# Nanobody substitutions against a Guillardia theta PDZ domain-containing protein

The target was a PDZ domain-containing protein from Guillardia theta: MNASLASTKQPAGQGKRGGVGIVCCHEDLSGALRVIACVKGSPAERSKKIFPGMALVKIDEEPVEGKSMERIGILMGGTIGSSVRLTLLQPDKHPVSVTLQRAPC

The starting nanobody, numbered sequentially along its chain, was: QVQLQESGGGLVQAGGSLRLSCAASGTISSNDAMGWYRQAPGKQREWVAGITSDGSTNYADFVKGRFTISRDNAKNTVFLQMNSLKPEDTAVYYCNRIPAFPGYRPGPWGKGTQVTVSS

Predicted starting complex, target first:
């Protein structure tokens, strides 16, 4: 039996760190991130659910409030092909949850 | 490795206009967003406007159509046209990168350019 068929099951080009293509900035130190843009062609843009003016408030189960931009970057990133769930507020404060698959950055 | 130099600030009467420039030395990634920020005395620095490499723009709510961000990728320069200036716009203005996640922090801040709006 050829053991090479079972030895590694990594997708081609996987194992690298990817993201979802959101450009965010704090409007102030209240802890919410203002969505500035979605990178063209990114998972965020292709979802058609994330728009400039929304506020990112959670990444998976982690609130963004009080976290550094470095820590938020760690939470946002992950293995290409893995999923991340984002909780955002629309401008009228209604919450929306969006699950995205990470892609090459 | 990227250094930023802001210019174009000054003293202006309320209702007046200024055009700020941000010259970058070094290479800016084609996927980088650039932004303008401001810091008034005794306040924290706040984001003002952002622009992506393909020209998509965004503004903080307080701008209310008065400012326009633009860029000249060939000259590696970002601009902020500021119209209908108000005394509350008085601040030091900075440009910097706006990180696209995952994980790029803004680089070091420059000295900024002072904007003073008299009533």
């Amino acid at each position: 039996m050829n053991a090479s068929l079972a030895s590694t099951k990594q997708p081609a080009g996987q194992g690298k760190r990817g993201g979802v293509g959101i450009v965010c900035c704090h409007e102030d130190l209240s802890g919410a991130l203002r969505v500035i843009a979605c990178v063209k062609g990114s998972p965020a843009e292709r979802s058609k659910k994330i728009f400039p003016g929304m506020a990112l408030v959670k990444i998976d189960e982690e609130p963004v409030e009080g976290k550094s931009m470095e820590r938020i970057g760690i939470l946002m990133g992950g293995t290409i092909g893995s999923s991340v769930r984002l909780t955002l507020l629309q401008p009228d404060k209604h919450p929306v949850s969006v699950t995205l698959q990470r892609a090459p950055c | 490795q990227v250094q930023l130099q802001e210019s174009g600030g000054g003293l202006v009467q309320a209702g007046g206009s200024l055009r700020l420039s941000c010259a970058a030395s070094g290479t800016i990634s084609s996927n980088d967003a650039m932004g303008w920020y401001r810091q008034a005395p005794g306040k924290q620095r706040e984001w003002v406007a952002g622009i992506t490499s393909d020209g998509s723009t965004n503004y903080a709510d307080f701008v209310k159509g008065r400012f326009t961000i633009s860029r000249d990728n060939a000259k590696n320069t970002v601009f902020l046209q500021m119209n209908s200036l108000k005394p509350e716009d008085t601040a030091v203005y900075y440009c910097n990168r706006i990180p696209a996640f995952p994980g790029y922090r803004p680089g070091p801040w420059g000295k900024g350019t002072q904007v003073t709006v008299s009533s």

All structures and effects of sequence changes were inferred from computational predictions, not measured.

1. For the N58M/P99V/P102E variant, predicted affinity declined. The substitutions put a flexible hydrophobic side chain in the nanobody's CDR2 and replaced two prolines in its CDR3. Neither this variant nor the starting sequence could be placed reliably on the target, so contacts could not explain the decline. The starting sequence remained the working design.

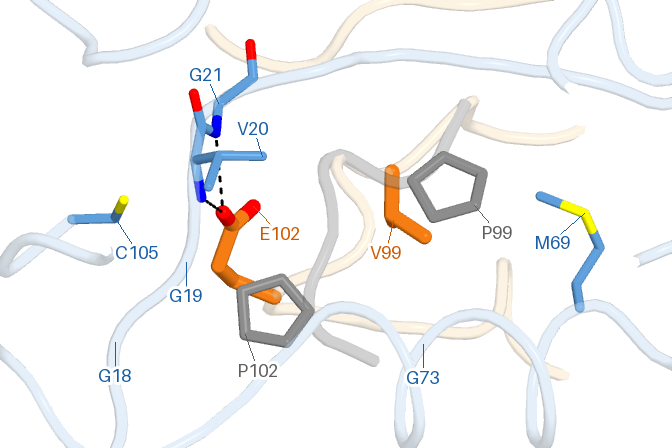
P102E and P99V with target residues including G18 to G21, M69 and G73; in close-ups, old side chains are gray, new ones orange and target residues blue. The close-ups each come from a single predicted structure, whose polar contacts are dashed; the text counts only contacts that most of the models share.

2. Following A33L/D54E/P102R, computed affinity decreased relative to the working design. The variant enlarged a small CDR1 side chain, lengthened a CDR2 acid and added positive charge to CDR3. Its position on the target was uncertain, leaving no contacts to interpret, and it was dropped.

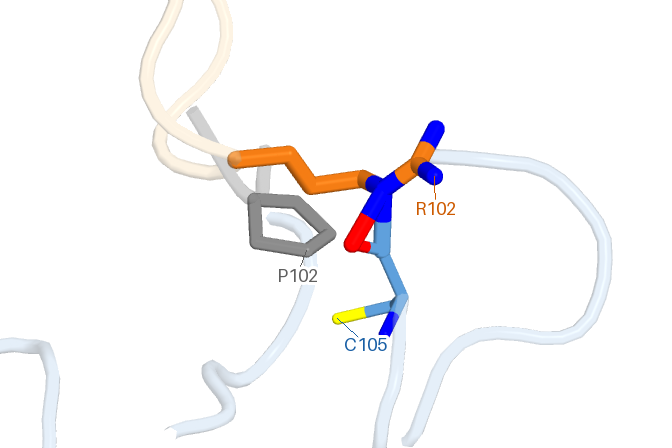
P102R with target C105, the earlier binder overlaid on the new pose.

3. The N58E/A100W variant was predicted to lose affinity. Glutamate made a neutral CDR2 position negative, while tryptophan required far more room in CDR3 than alanine. With no dependable model of the complex, neither charge nor bulk could be blamed. Both substitutions were discarded.

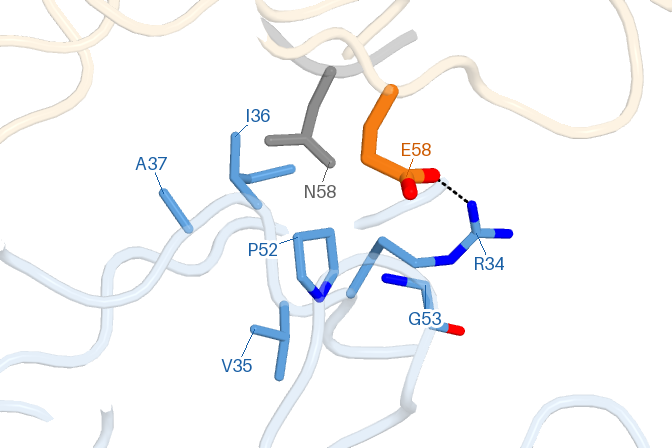
N58E with target R34 to A37, P52 and G53.

4. With A33M/P99Y applied, modelled binding was reduced. Both substitutions added sizeable side chains, one in CDR1 and one in CDR3. Extra nonpolar surface generally helps only when it fits against a partner, and no convincing fit emerged. The working design was unchanged.

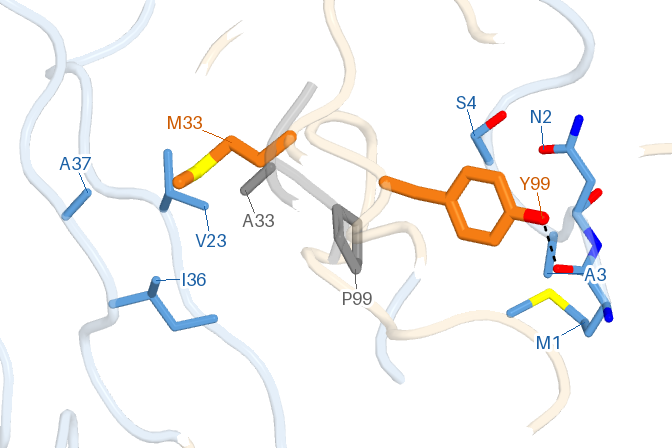
P99Y and A33M with target M1 to S4, V23, I36 and A37.

5. For N58L/P99L/P102W, predicted affinity fell. This set made CDR2 and CDR3 more hydrophobic and removed two prolines, whose rings restrict backbone motion. A looser CDR3 might have been costly, but the binding geometry was too uncertain to tell. The set was not kept.

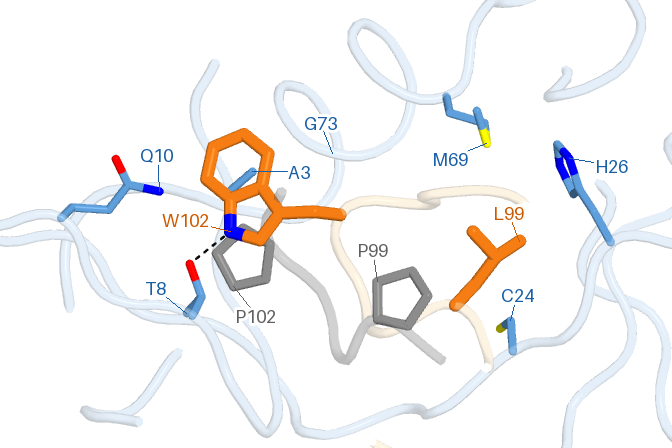
P102W and P99L with target residues including C24, H26, M69 and G73.

6. After D54E/I98N/F101Y, computed affinity was below that of the working design. Besides lengthening the CDR2 acid, the substitutions made CDR3 more polar, trading a hydrocarbon side chain for an amide and adding a hydroxyl to an aromatic ring. No trustworthy contacts accounted for the result, and the variant was set aside.

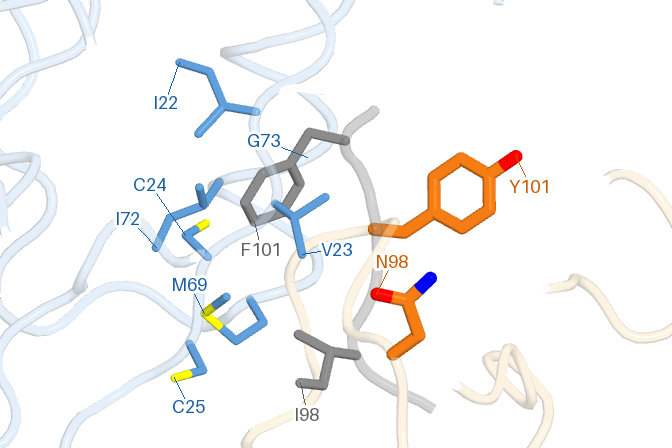
F101Y and I98N with target I22 to C25, M69, I72 and G73.

7. The Y59R/P102E variant was expected to lose affinity. It introduced a positive charge in CDR2 and a negative one in CDR3. Buried charges need polar partners to replace the water they shed, but the interface was too poorly defined to show whether these had any. Neither was retained.

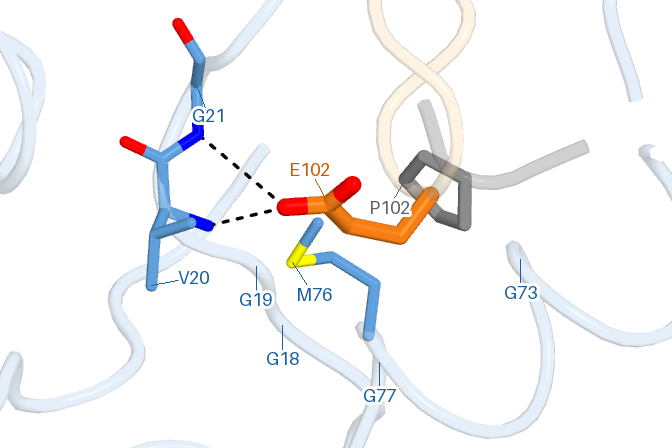
P102E with target G18 to G21, G73, M76 and G77.

8. With N58Y/G103A in place, predicted binding weakened. Tyrosine brought an aromatic ring to CDR2, and alanine narrowed the backbone shapes available to CDR3. The nanobody again lacked a well-defined placement, so the cause was unresolved and the working design stood.

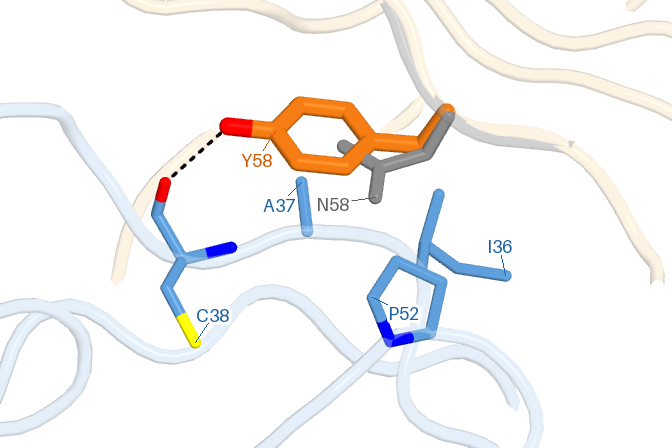
N58Y with target I36, A37, C38 and P52, the earlier binder overlaid on the new pose.

9. For the N58F/A100S variant, modelled affinity declined. It paired another CDR2 aromatic with a small hydroxyl-bearing residue in CDR3. No reliable interface formed to reveal the effect of either, and both were left behind.

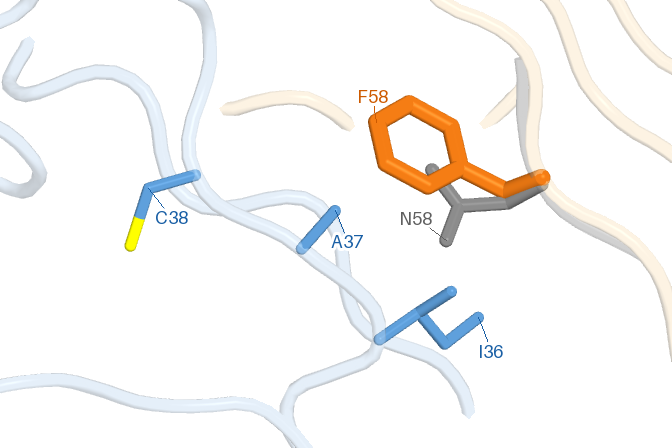
N58F with target I36, A37 and C38, the earlier binder overlaid on the new pose.

10. Following P99G/A100F/F101E, predicted affinity decreased against the working design. These substitutions loosened the CDR3 backbone, moved its phenylalanine one position earlier and put an acid in the vacated place. The docking remained ambiguous and offered no explanation, so the starting sequence was kept.

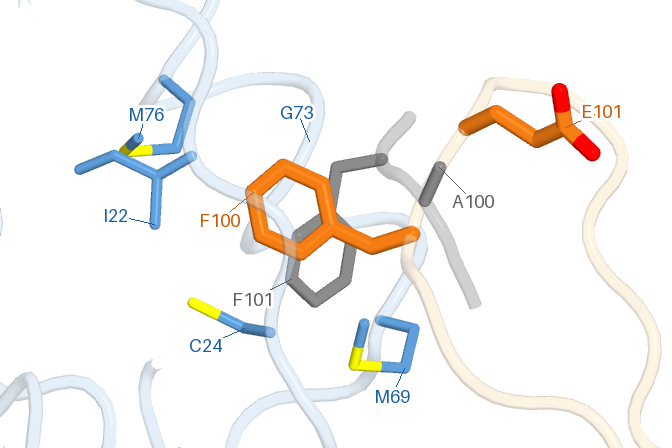
F101E and A100F with target I22, C24, M69, G73 and M76, the earlier binder overlaid on the new pose.

11. The A33V/Y59G variant was predicted to gain affinity, and it became the working design. The nanobody now took up a defined position on the target. In CDR1, V33 rested against V23 on a target strand, while G59 in CDR2 only grazed target R34. Valine plausibly supplied a compact hydrophobic match for that strand, where the longer leucine and methionine had appeared in less favorable variants. Removing the tyrosine ring could also have mattered, since the substitutions were not tested separately.

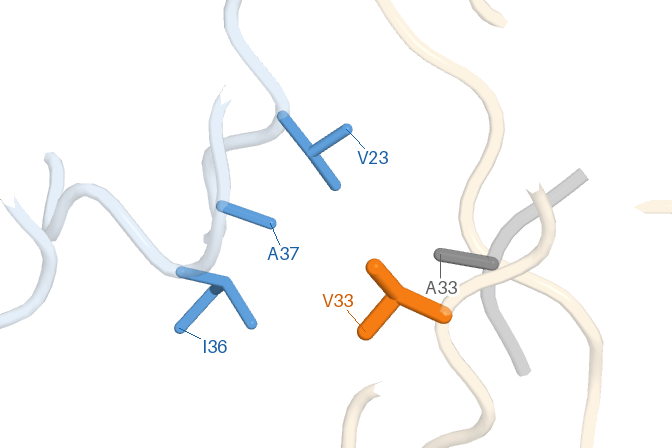
A33V with target V23, I36 and A37.

12. With N58F/I98L/A100S applied, modelled binding was reduced. In the working design, N58 of CDR2 hydrogen-bonded to target R34. In CDR3, I98 lay against target V23 and C25, and A100 touched target G21. The variant could no longer be positioned with confidence. Phenylalanine's side chain cannot form that hydrogen bond, and leucine branches differently from isoleucine, so a poorer fit at either site was possible. The set was rejected.

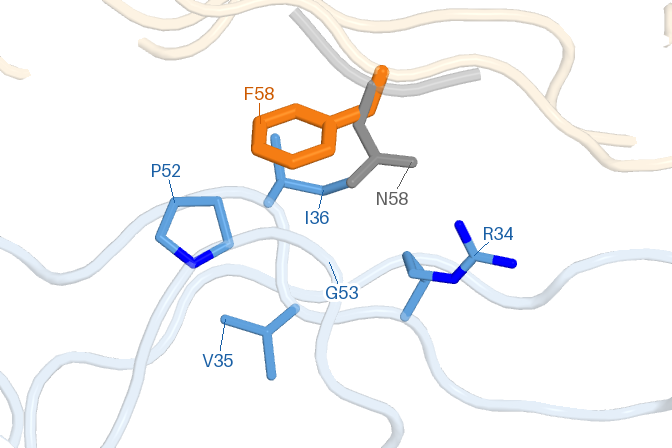
N58F with target R34, V35, I36, P52 and G53, the variant overlaid on the earlier design's pose.

13. For P99E/F101N/Y104R, all in CDR3, predicted affinity declined sharply. Nanobody F101 had made a main-chain hydrogen bond with target I22 and nestled between C24 on the target strand and M69, I72, G73 and M76 on a helix. Nanobody Y104 had also leaned on target M69, while P99 only brushed target V23. The variant had no dependable binding mode. Two new charges, the loss of aromatic surface and a freer backbone were all possible causes, and the working design was retained.

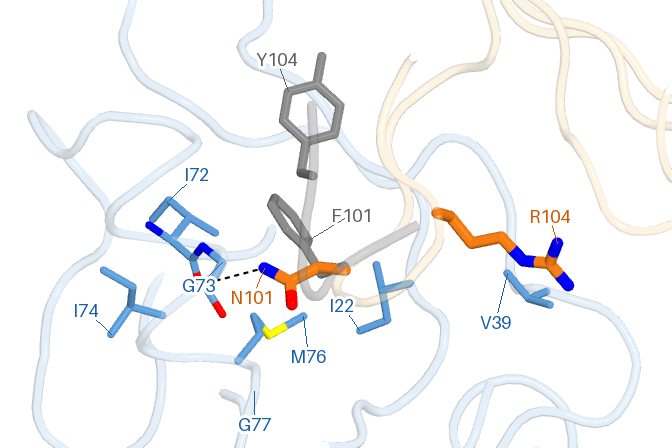
F101N and Y104R with target residues including I22, I72, G73 and M76.

14. Following N58L/A100S/G107S, computed affinity increased over the working design, and all three substitutions were carried forward. At CDR2 position 58, the hydrogen bond to target R34 gave way to leucine packing against target R34 and I36, suggesting that nonpolar contact could replace the polar one. In CDR3, S100 met target V23 where alanine had met G21, and S107 made no persistent contact.

Elsewhere, nanobody W47 gained a backbone hydrogen bond with target E27, and nanobody I98 reached target C24 and I36. Nanobody D61 lost its salt bridge to target R34, and nanobody P102 left target G77. N58L and A100S had each appeared in less favorable variants, so their value seemed to depend on context.

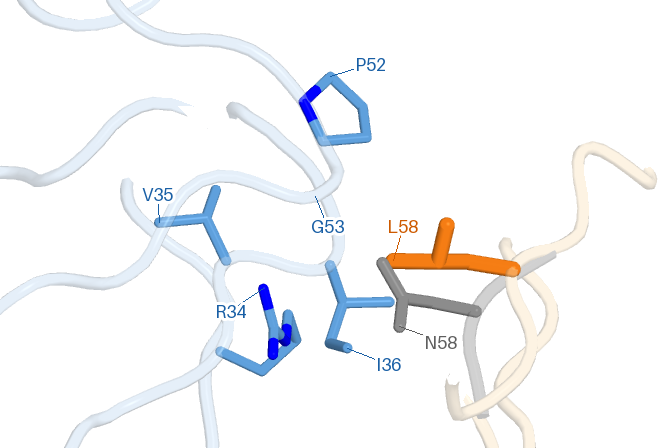
N58L with target R34, V35, I36, P52 and G53.

15. The F101N/Y104D/P106S variant was predicted to gain affinity and replaced the working design. The nanobody shifted on the target. F101 had formed backbone hydrogen bonds with target G21 and I22 and sat between the strand and helix, whereas N101 touched target C105. D104 gave up the tyrosine's contacts with target M69 and E70, and position 106 had no lasting contact before or after.

Nanobody A60 and D61 moved against target E27, with D61 adding a hydrogen bond involving backbone. Meanwhile, nanobody W47 lost its bond to E27, and nanobody I98 withdrew from target C24 and I36. These exchanges did not clearly explain the gain, but they showed that losing the F101 ring was tolerable in this combination.

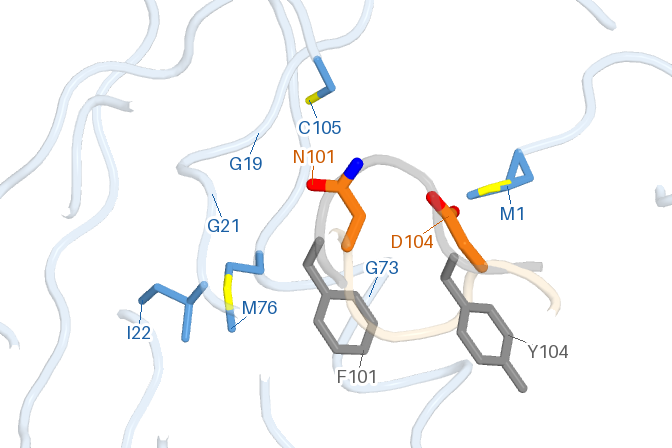
F101N and Y104D with target residues including G21, I22, M76 and C105.

16. With L58H/P99D applied, modelled binding was greatly reduced. Nanobody L58 had rested on target R34, I36 and G53, while P99 made only glancing contact with target V23. The variant's placement became uncertain. Histidine's polar ring may have suited the patch around I36 poorly. Every variant replacing P99 had also scored below its parent, hinting that proline helped shape CDR3, although it was never changed alone. Neither substitution was kept.

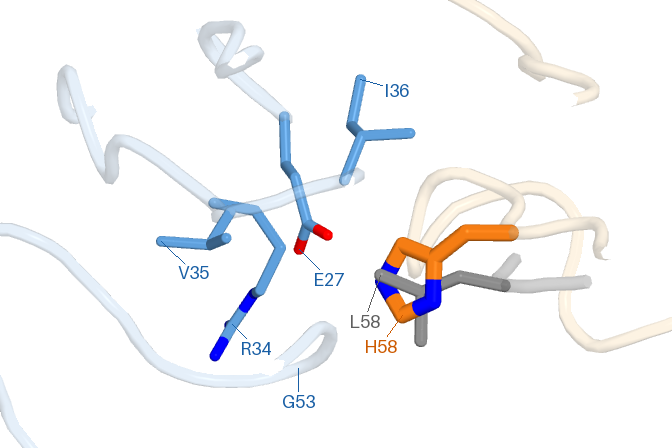
L58H with target E27, R34, V35, I36 and G53.

17. For the L58I/P102E variant, predicted affinity improved, making it the working design. I58 kept leucine's contact with target I36 but not those with R34 and G53. Nanobody P102 had lain against target C24, I72 and M76. E102 instead touched target G19 and M76 and hydrogen-bonded to the backbone of target V20 and G21. In PDZ domains, such a glycine-rich loop typically holds a peptide's terminal carboxylate, which glutamate may have mimicked.

Nanobody N101 also gained hydrogen bonds to the backbone of target I22 and C24, and nanobody S100 met target G21, while nanobody A60 left target E27. P102E had appeared twice in less favorable variants of the starting sequence, so any benefit probably depended on the surrounding substitutions.

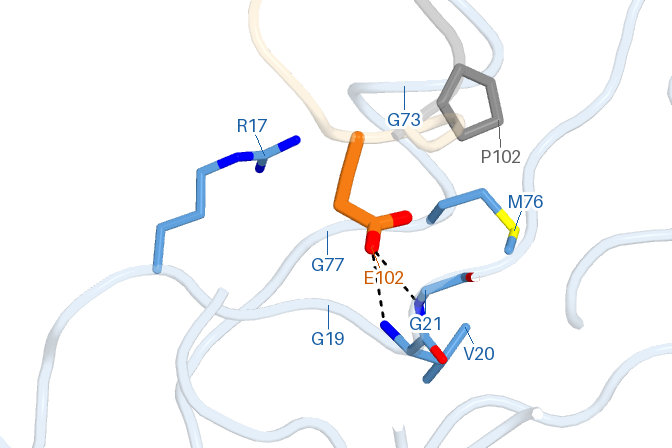
P102E with target R17, G19 to G21, G73, M76 and G77, the earlier binder overlaid on the new pose.

18. Following V33L/G50D/I98L, computed affinity dropped far below that of the working design. Nanobody V33 had fitted against target V23 and A37, and I98 against target V23 and C25. G50 in CDR2 had just skimmed target I36. No credible complex remained. The leucines may have disturbed a close fit on the strands, and aspartate may have pushed charge against a hydrophobic residue. The variant was discarded.

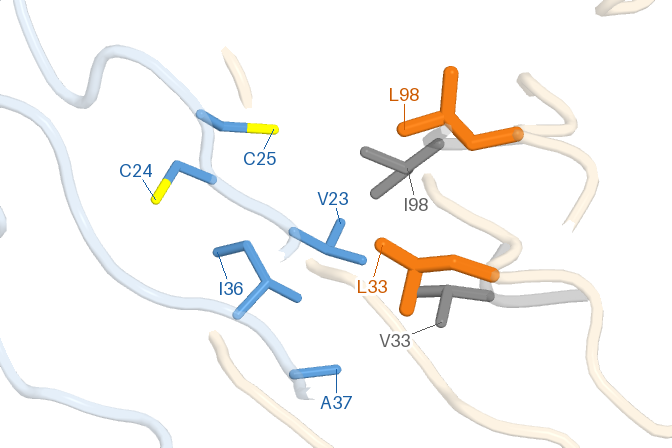
V33L and I98L with target V23 to C25, I36 and A37, the variant overlaid on the earlier design's pose.

19. The T52K/R105Q variant was predicted to lose much of its affinity. T52 in CDR2 had contacted target A37, and R105 in CDR3 had lain along target M69. With the substitutions, the binding geometry became unreliable. A long, charged lysine may not have fitted beside A37, and glutamine may have covered M69 less well than arginine. The working design stayed as it was.

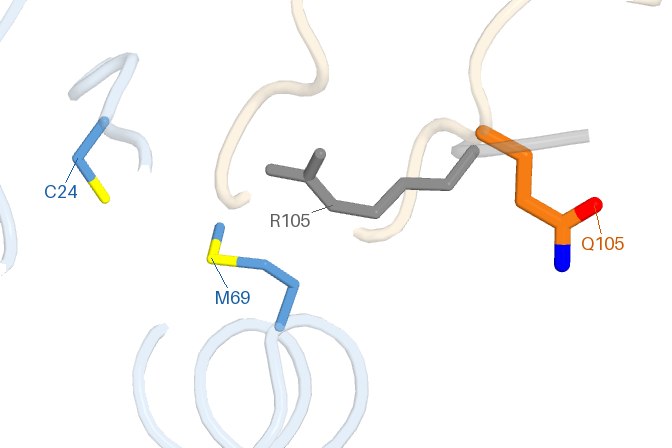
R105Q with target C24 and M69.

The best design overall was variant 17, which carried A33V/N58I/Y59G/A100S/F101N/P102E/Y104D/P106S/G107S. It was predicted to bind far better than the starting nanobody, with a confidently modelled interface: QVQLQESGGGLVQAGGSLRLSCAASGTISSNDVMGWYRQAPGKQREWVAGITSDGSTIGADFVKGRFTISRDNAKNTVFLQMNSLKPEDTAVYYCNRIPSNEGDRSSPWGKGTQVTVSS

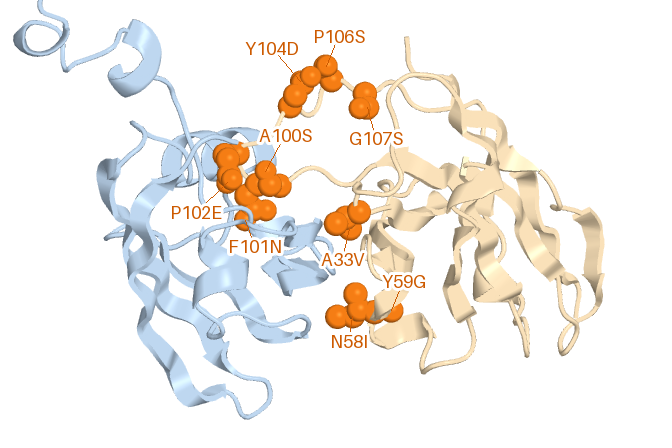
The final complex, with the target pale blue, the nanobody pale orange and side chains that differ from the start shown as orange spheres.

Because substitutions always came in groups, the preferences of individual positions remained inferences. On the target's strands, the predictions favored compact, branched side chains: nanobody V33 against V23 and A37, I98 against V23 and C25, I58 against I36, and T52 against A37. The nanobody's framework extended the interface, with Y37 on target C25, W47 on target C25, E27 and I36, and Q44 on target L29. Nanobody D61 hydrogen-bonded with target E27, though it also brought like charges close together.

Along the target's groove, the predictions favored polar CDR3 residues able to engage exposed backbone. Nanobody N101 bonded to target I22 and C24 while contacting M69, I72 and M76 on the helix. Nanobody E102 bonded to the target loop at V20 and G21, with a small S100 beside G21 and a long R105 against target M69.

The predictions disfavored variants that put side chains larger than valine at nanobody position 33, rings at 58 or charges at 50 and 52, or that replaced I98, P99 or R105. They favored matching the strands closely and satisfying the groove's backbone, with each substitution judged in the context of the others.